# Mutating an antibody at its interface with a flavin reductase

The target was a flavin reductase from Micromonosporaceae, possibly a single domain of it: MIGPQERWYRHMRRLAQRRYPTGRHLPAYSYSCQTCRDPWPCAPARLALLIGFRGDRVGLMMYLAVHLTRALRAMPDTHPALIAGQILYWVPRRRQ

Starting antibody Fv, numbered sequentially along each chain: VH: QVQLVQSGAEVKKPGASVKVSCKASGYTFTLSNIHWVRQAPGQGLEWMGYIRAFSGVTKYHQNFKDRVTMTRDTSISTAYMELSRLRSDDTAVYYCARADILASTLLFMDYWGQGTTVTVSS VL: DIVMSQSPSSLSASVGDRVTITCKSSQSIYYSDLGKDALAWYQQKPGKSPKLLIYWASTRASGVPDRFSGSGSGTDFTLTISSLQPEDFATYYCQQAANGNTFGQGTKLEIK

A model of the two together, with the target as the first chain:
Amino acid sequence: MIGPQERWYRHMRRLAQRRYPTGRHLPAYSYSCQTCRDPWPCAPARLALLIGFRGDRVGLMMYLAVHLTRALRAMPDTHPALIAGQILYWVPRRRQ
Amino acid sequence: QVQLVQSGAEVKKPGASVKVSCKASGYTFTLSNIHWVRQAPGQGLEWMGYIRAFSGVTKYHQNFKDRVTMTRDTSISTAYMELSRLRSDDTAVYYCARADILASTLLFMDYWGQGTTVTVSS
Amino acid sequence: DIVMSQSPSSLSASVGDRVTITCKSSQSIYYSDLGKDALAWYQQKPGKSPKLLIYWASTRASGVPDRFSGSGSGTDFTLTISSLQPEDFATYYCQQAANGNTFGQGTKLEIK
């Protein structure tokens, strides 16, 4: 059976595979991805972070909070809610 | 450029503890899980657990859960593994190894330390 | 624990031979988050640390020669060396990462 969480992972896999199958996806100062130029975290980076922080949701949120602070400084002309959506609020509420 | 350098060989008596260090360089330490793997003489590789360098969250193999403690100090990019209540069958080479959480290798150990020989004898 | 069984435990082969090492898991190691099998192959030469060769069952790690390839799915996996070279003397380990981490017992490759 495929639940809502599995459907989200399948969607993210399709996005990552279609555009950027390998490599490191790190943020540039502008918070675009250094590799694919999409807003960071890009689809490949999001999958990597969810897997790398598996079983440690609090750790992932803390890591992204550091990046949120940096992104707010880097994008002063972008509404903060959009920046928070990009950096932090993409994280699924529960991993199963 | 990525390098994991481990502390030197140890000789211990049964019942003692040993603490092995693993200093990372050439990459951002907090972007990794540090795994510990041991290898008894003439035997295969045995996974002991890992620590997530950013948060300090650990996962231990059930066989070591009661005796192993993994820690890290992010200010010096160093991971530690302590094994207590040593017995003769803990004699092995102990490796640290990196899994880079943003690389395509993800869960797998792409760089390994040189190993630390721990000998437990009475 | 997911048990990883390698075969053979050892083998001897000549330079230029095609060598196949198998690894079987006691249950599926499919990692549904990525849609890939969570399997790696490592090479370890005497007195040295292991070196990652293959990850996600079939992807070669950086700097690994083309003669190394990985295949298989589900529970049955194969490492193939298409033309054995003298420097390939080593013990080879498979490893699963789907649920915890487990290594196979190793396959020692001797070249004559």

All structures, and all judgments of whether a mutation strengthened, weakened or maintained binding, were computed rather than measured.

## CDR-H2 and the surface around target D56

The first variant, heavy-chain V57T, ranked far worse than the starting design. Valine had rested against target D56, whereas the threonine variant could not be placed reliably on the target. The two side chains are similar in size, so the added hydroxyl may have been unwelcome, but there was no dependable structure to check this against.

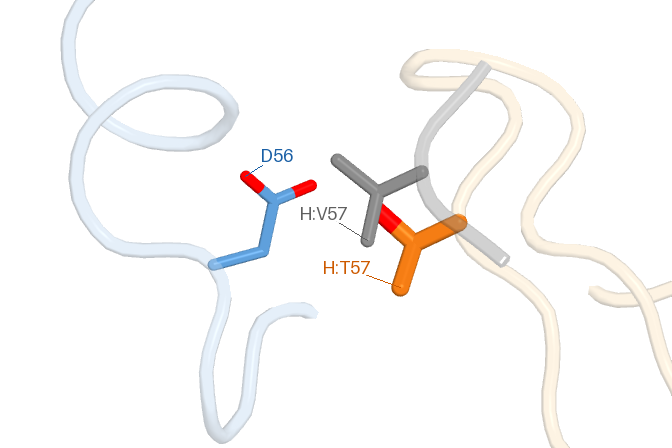
Heavy-chain V57T beside target D56, with the old side chain gray, the new one orange and the target blue. Dashes in these pictures mark polar contacts in a single prediction; the text follows the consensus of the predictions, so the two can differ.

Heavy-chain V57F, also made in the starting design, ranked better and was carried forward. Phenylalanine kept the contact with target D56 and extended it to G55. Glycine leaves its backbone exposed, and a broad ring probably covered this target loop more fully than valine could.

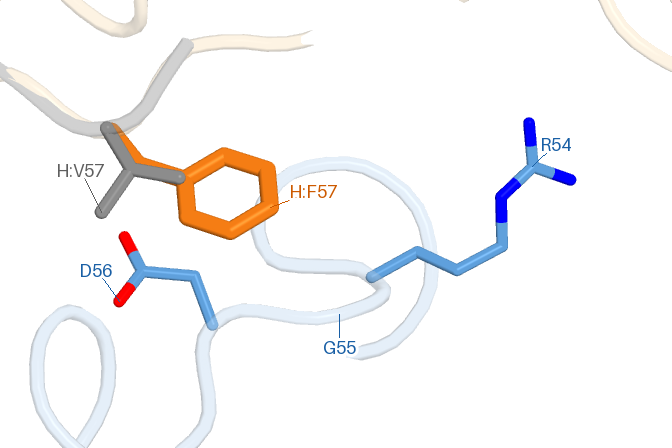
Heavy-chain V57F with target R54, G55 and D56.

With heavy-chain F54M, predicted affinity was far lower than for the best design so far, and the mutation was dropped. Methionine touched the same target residues as phenylalanine, F53, M62 and Y63, but a flexible chain may have fitted this aromatic patch less well than a rigid ring. Elsewhere, heavy-chain F57 lost target G55, and heavy-chain R98 approached the like charge of target R24, although light-chain D33 gained a salt bridge to target R54.

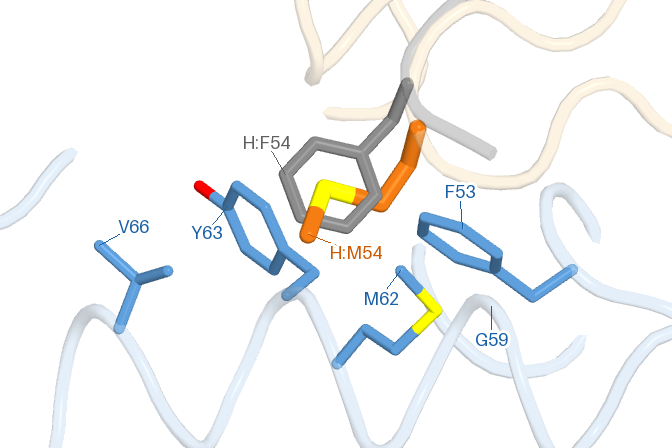
Heavy-chain F54M with target F53, G59, M62, Y63 and V66.

## The loops facing the target's helices

Heavy-chain N33Q/L102M/A103D was predicted to be advantageous and became the best design so far. In CDR-H1, N33 had only grazed target G52, while the longer glutamine formed a hydrogen bond to its backbone. In CDR-H3, M102 retained leucine's contacts with target L26 and L49 and also reached A45. Its neighbor D103 kept a backbone hydrogen bond to target Y20 and replaced alanine's packing against target R24 with a salt bridge. Any of these could have helped, but they were not tested separately.

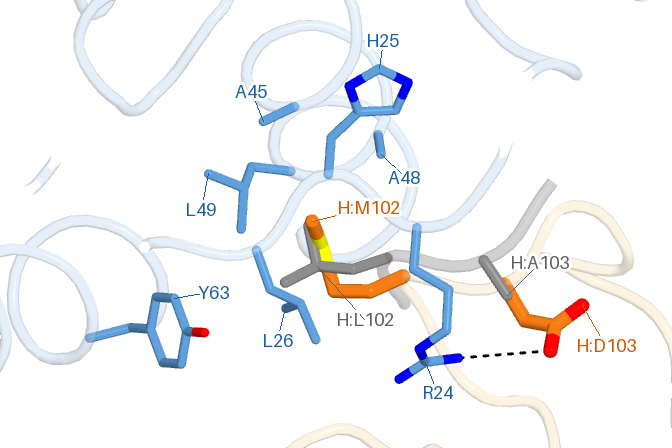
Heavy-chain L102M/A103D with target residues including R24, L26, A45 and L49.

Heavy-chain F54M was tried in this new background and ranked worse, so F54 stayed. Methionine again met target F53, M62 and Y63, this time adding G59, and heavy-chain R52 gained packing against target D56. Two losses in different backgrounds suggested that the ring's shape mattered more than the number of residues reached.

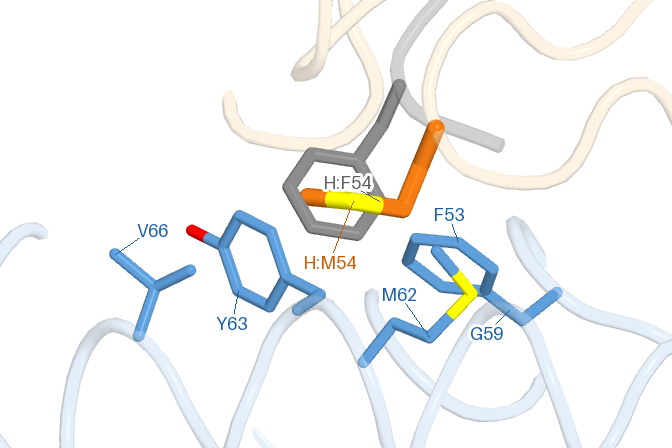
Heavy-chain F54M among target F53, G59, M62, Y63 and V66.

The next variant, heavy-chain S55Y, was predicted to be severely damaging and was discarded. Serine's hydrogen bond to target D56 gave way to tyrosine packing against target M62, and the adjacent heavy-chain F54 lost touch with target F53. The bulky ring probably carried its hydroxyl too far out to serve the aspartate, while also disturbing its neighbor.

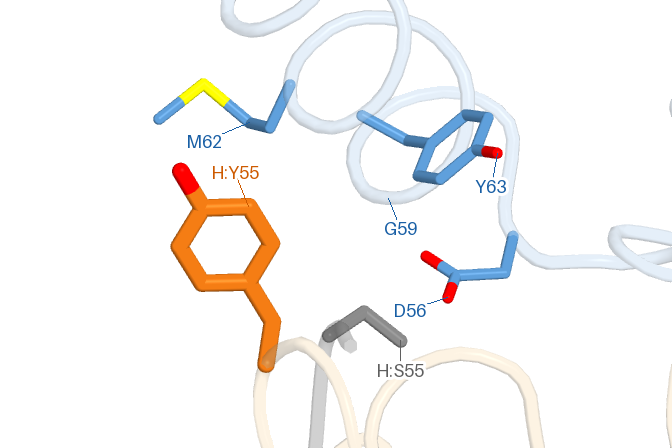
Heavy-chain S55Y with target D56, G59, M62 and Y63.

Combining heavy-chain Q33L/F57H with light-chain L34G left predicted affinity about the same, and the best design so far was retained. Heavy-chain L33 could not hydrogen-bond to target G52 as glutamine had, and heavy-chain H57 kept target D56 but lost G55. Light-chain L34 had lain against target Y20, L47 and I51, whereas glycine merely brushed R13 and I51. Light-chain D33 also lost target I51. The contacts did not explain why these losses were tolerated.

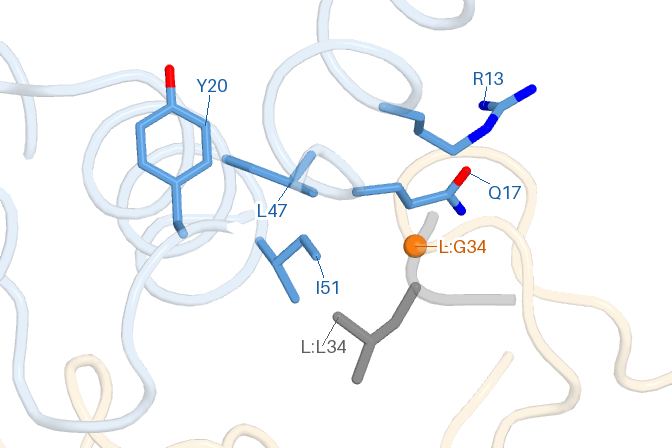
Light-chain L34G with target R13, Q17, Y20, L47 and I51.

Heavy-chain M102H ranked worse and was not kept. Histidine preserved the contacts with target L26 and L49, gave up A45, and both touched and hydrogen-bonded to Y63. Its backbone bonded to that of target H25, and heavy-chain S104 picked up target T22. The new bonds may not have repaid the cost of putting a polar ring between leucines.

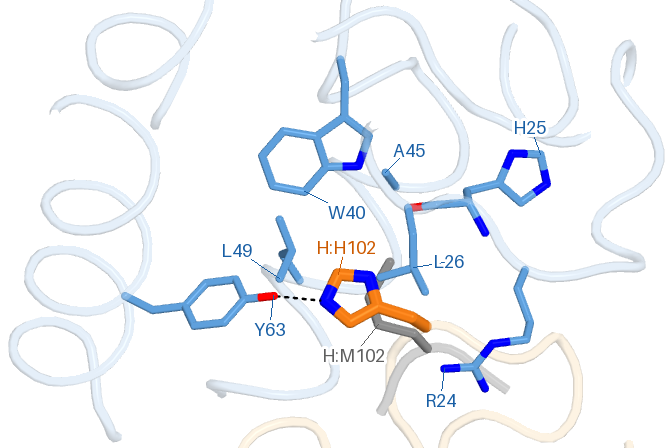
Heavy-chain M102H with target residues including H25, L26, A45, L49 and Y63.

Predicted affinity was higher with heavy-chain R52H, which became the best design so far. Arginine had made a salt bridge to target D56, hydrogen-bonded to the backbone of G52 and R54, and leaned on F53. Histidine retained only the F53 contact, so the contacts alone did not account for the gain. One possibility was that immobilizing a long, charged side chain and stripping away its water had cost more than its bonds returned.

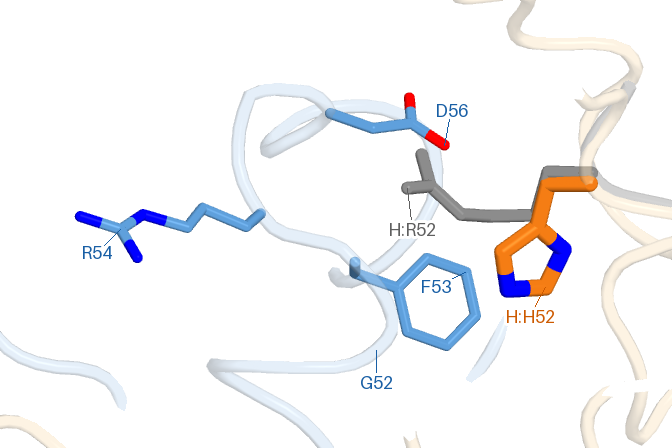
Heavy-chain R52H with target G52, F53, R54 and D56.

## The light chain near target Y20 and I51

Light-chain L34I/N99D ranked better, and both mutations were carried forward. Isoleucine in CDR-L1 met target Y20, L47 and I51 just as leucine had, while position 99 in CDR-L3 had no consistent target contact before or after. Heavy-chain L31 gained target L26, heavy-chain S104 traded a backbone hydrogen bond to target Y20 for contact with P21, and light-chain Y31 lost its hydrogen bond to target R54. The antibody may have settled a little differently, but neither mutation could be credited alone.

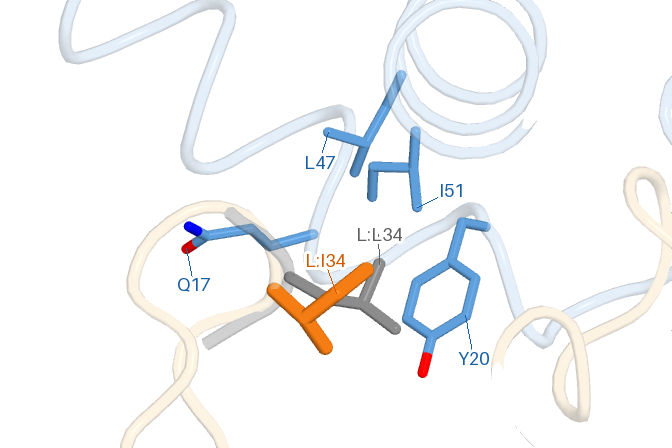
Light-chain L34I with target Q17, Y20, L47 and I51.

For light-chain S32I/D33Q, predicted affinity was lower, and the pair was set aside. Both original residues had made backbone hydrogen bonds to target Q17. The isoleucine instead touched target E6 and made a backbone hydrogen bond to R13, while the glutamine kept target I51 and added Y9. Light-chain I34 and W56 both lost target Y20, heavy-chain S104 lost target P21, and heavy-chain R98 came close to the positive target R24. The loop seemed to have acquired new partners at the expense of more useful ones.

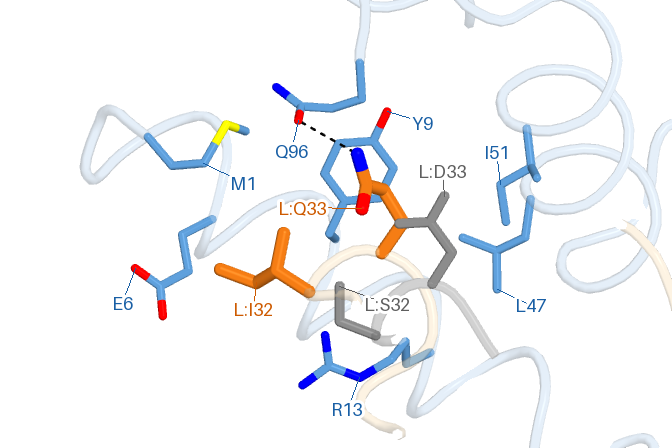
Light-chain S32I/D33Q with target residues including E6, Y9, R13 and I51.

## Heavy-chain contacts with target L26, D56 and Y63

Heavy-chain M102N was predicted to be damaging, so methionine remained. In the best design so far it spanned target L26, A45, A48 and L49, of which asparagine reached only L26. A short, polar amide was probably a poor match for this hydrophobic surface. Heavy-chain D103 gained packing against target R24, but light-chain W56 lost its hydrogen bond to target Y20.

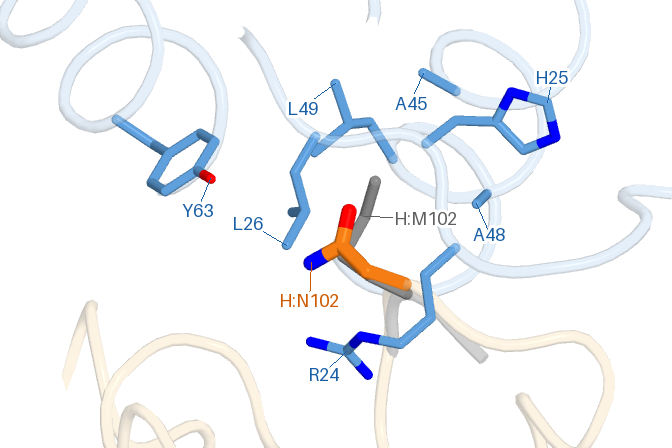
Heavy-chain M102N with target residues including L26, A45, A48 and L49.

The variant carrying heavy-chain F57R ranked worse and was dropped. Arginine still lay against target D56, but hydrogen-bonded to the G55 backbone that the ring had covered. New contacts appeared elsewhere, including a salt bridge from light-chain D33 to target R13, while heavy-chain L31 lost target L26 and light-chain W56 lost its bond to target Y20. Even beside an aspartate, a flat ring apparently served better than a positive charge.

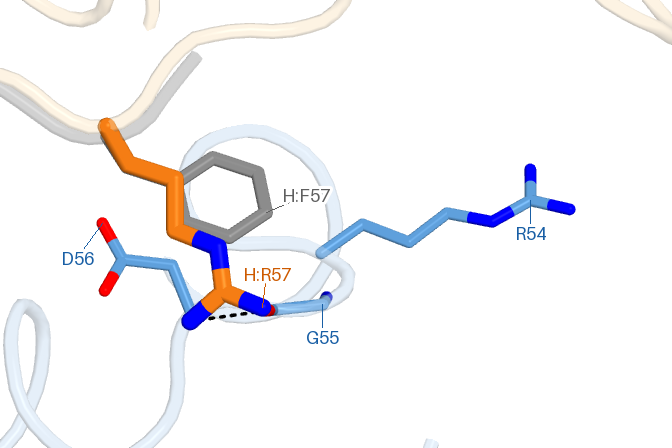
Heavy-chain F57R with target R54, G55 and D56.

Heavy-chain M102Y was predicted to be tolerated, ranking about level with the best design so far without replacing it. Tyrosine kept target L26 and L49, exchanged A45 and A48 for H25 and Y63, and hydrogen-bonded to Y63. Heavy-chain L31 lost target L26. Histidine had found similar partners in an earlier background, so tyrosine's larger nonpolar surface may have been what let it break even.

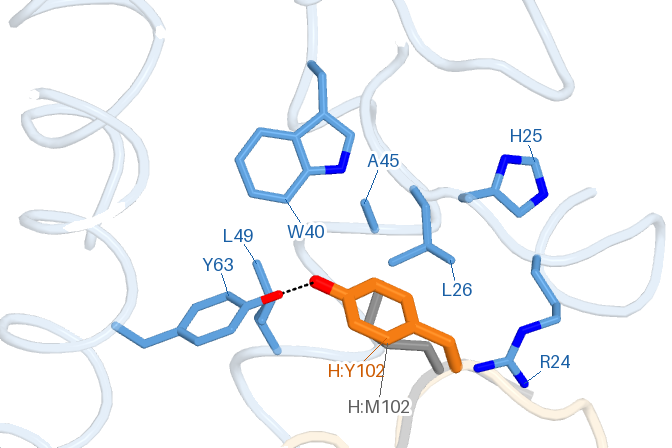
Heavy-chain M102Y with target residues including H25, L26, A45, L49 and Y63.

Heavy-chain L31I lowered predicted affinity and was not adopted. Leucine had bridged target L26 and Y63, whereas isoleucine scarcely reached Y63, and heavy-chain S104 lost target P21. Branching closer to the backbone probably left the side chain the wrong shape to span that gap.

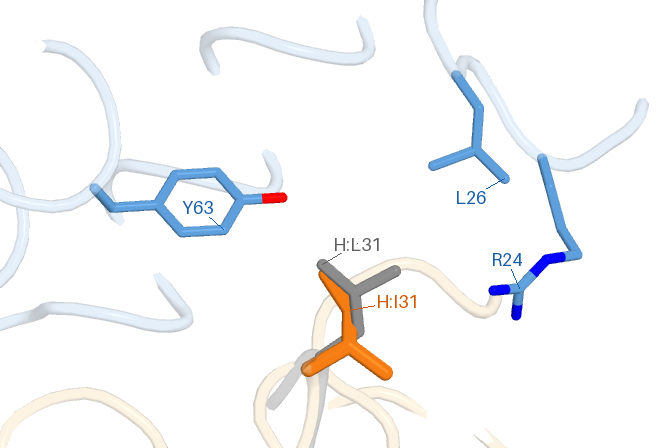
Heavy-chain L31I with target R24, L26 and Y63.

## The interface as a whole

The best design overall carried heavy-chain N33Q/R52H/V57F/L102M/A103D and light-chain L34I/N99D. It ranked far better than the starting design, and its interface was predicted with confidence.

Its sequence was: VH: QVQLVQSGAEVKKPGASVKVSCKASGYTFTLSQIHWVRQAPGQGLEWMGYIHAFSGFTKYHQNFKDRVTMTRDTSISTAYMELSRLRSDDTAVYYCARADIMDSTLLFMDYWGQGTTVTVSS VL: DIVMSQSPSSLSASVGDRVTITCKSSQSIYYSDIGKDALAWYQQKPGKSPKLLIYWASTRASGVPDRFSGSGSGTDFTLTISSLQPEDFATYYCQQAADGNTFGQGTKLEIK

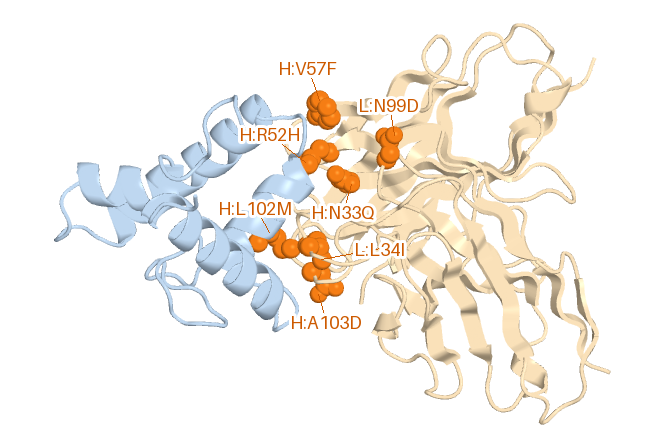
The final complex, with the target pale blue, the binder pale orange and side chains that differ from the start as orange spheres.

The predictions favored well-fitted nonpolar side chains supported by a few polar contacts. In heavy-chain CDR-H2, that meant phenylalanine at 54 against target F53, M62 and Y63, a small hydrogen-bond donor at 55 for target D56, and phenylalanine at 57 over target G55 and D56. Histidine was preferred to arginine at heavy-chain 52, and leucine to isoleucine at 31. Heavy-chain 102 did best with ample nonpolar surface, from methionine or tyrosine, against target L26 and L49.

The modelled interface also rested on heavy-chain I101 against target G52 and F53, a salt bridge from heavy-chain D100 to target R24, and heavy-chain L106 and L107 with light-chain Y31 and I34 around target I51. Light-chain S32 and D33 held target Q17. None of these was tested alone, and heavy-chain 33 and light-chain 34 tolerated losing contacts in one combined variant.

The predictions argued against methionine at heavy-chain 54, a bulky ring at 55, threonine or arginine at 57, asparagine or histidine at 102, and light-chain changes that gave up target Q17 and Y20. Overall, they favored matching a side chain's shape and polarity to its patch over simply adding hydrogen bonds or charges.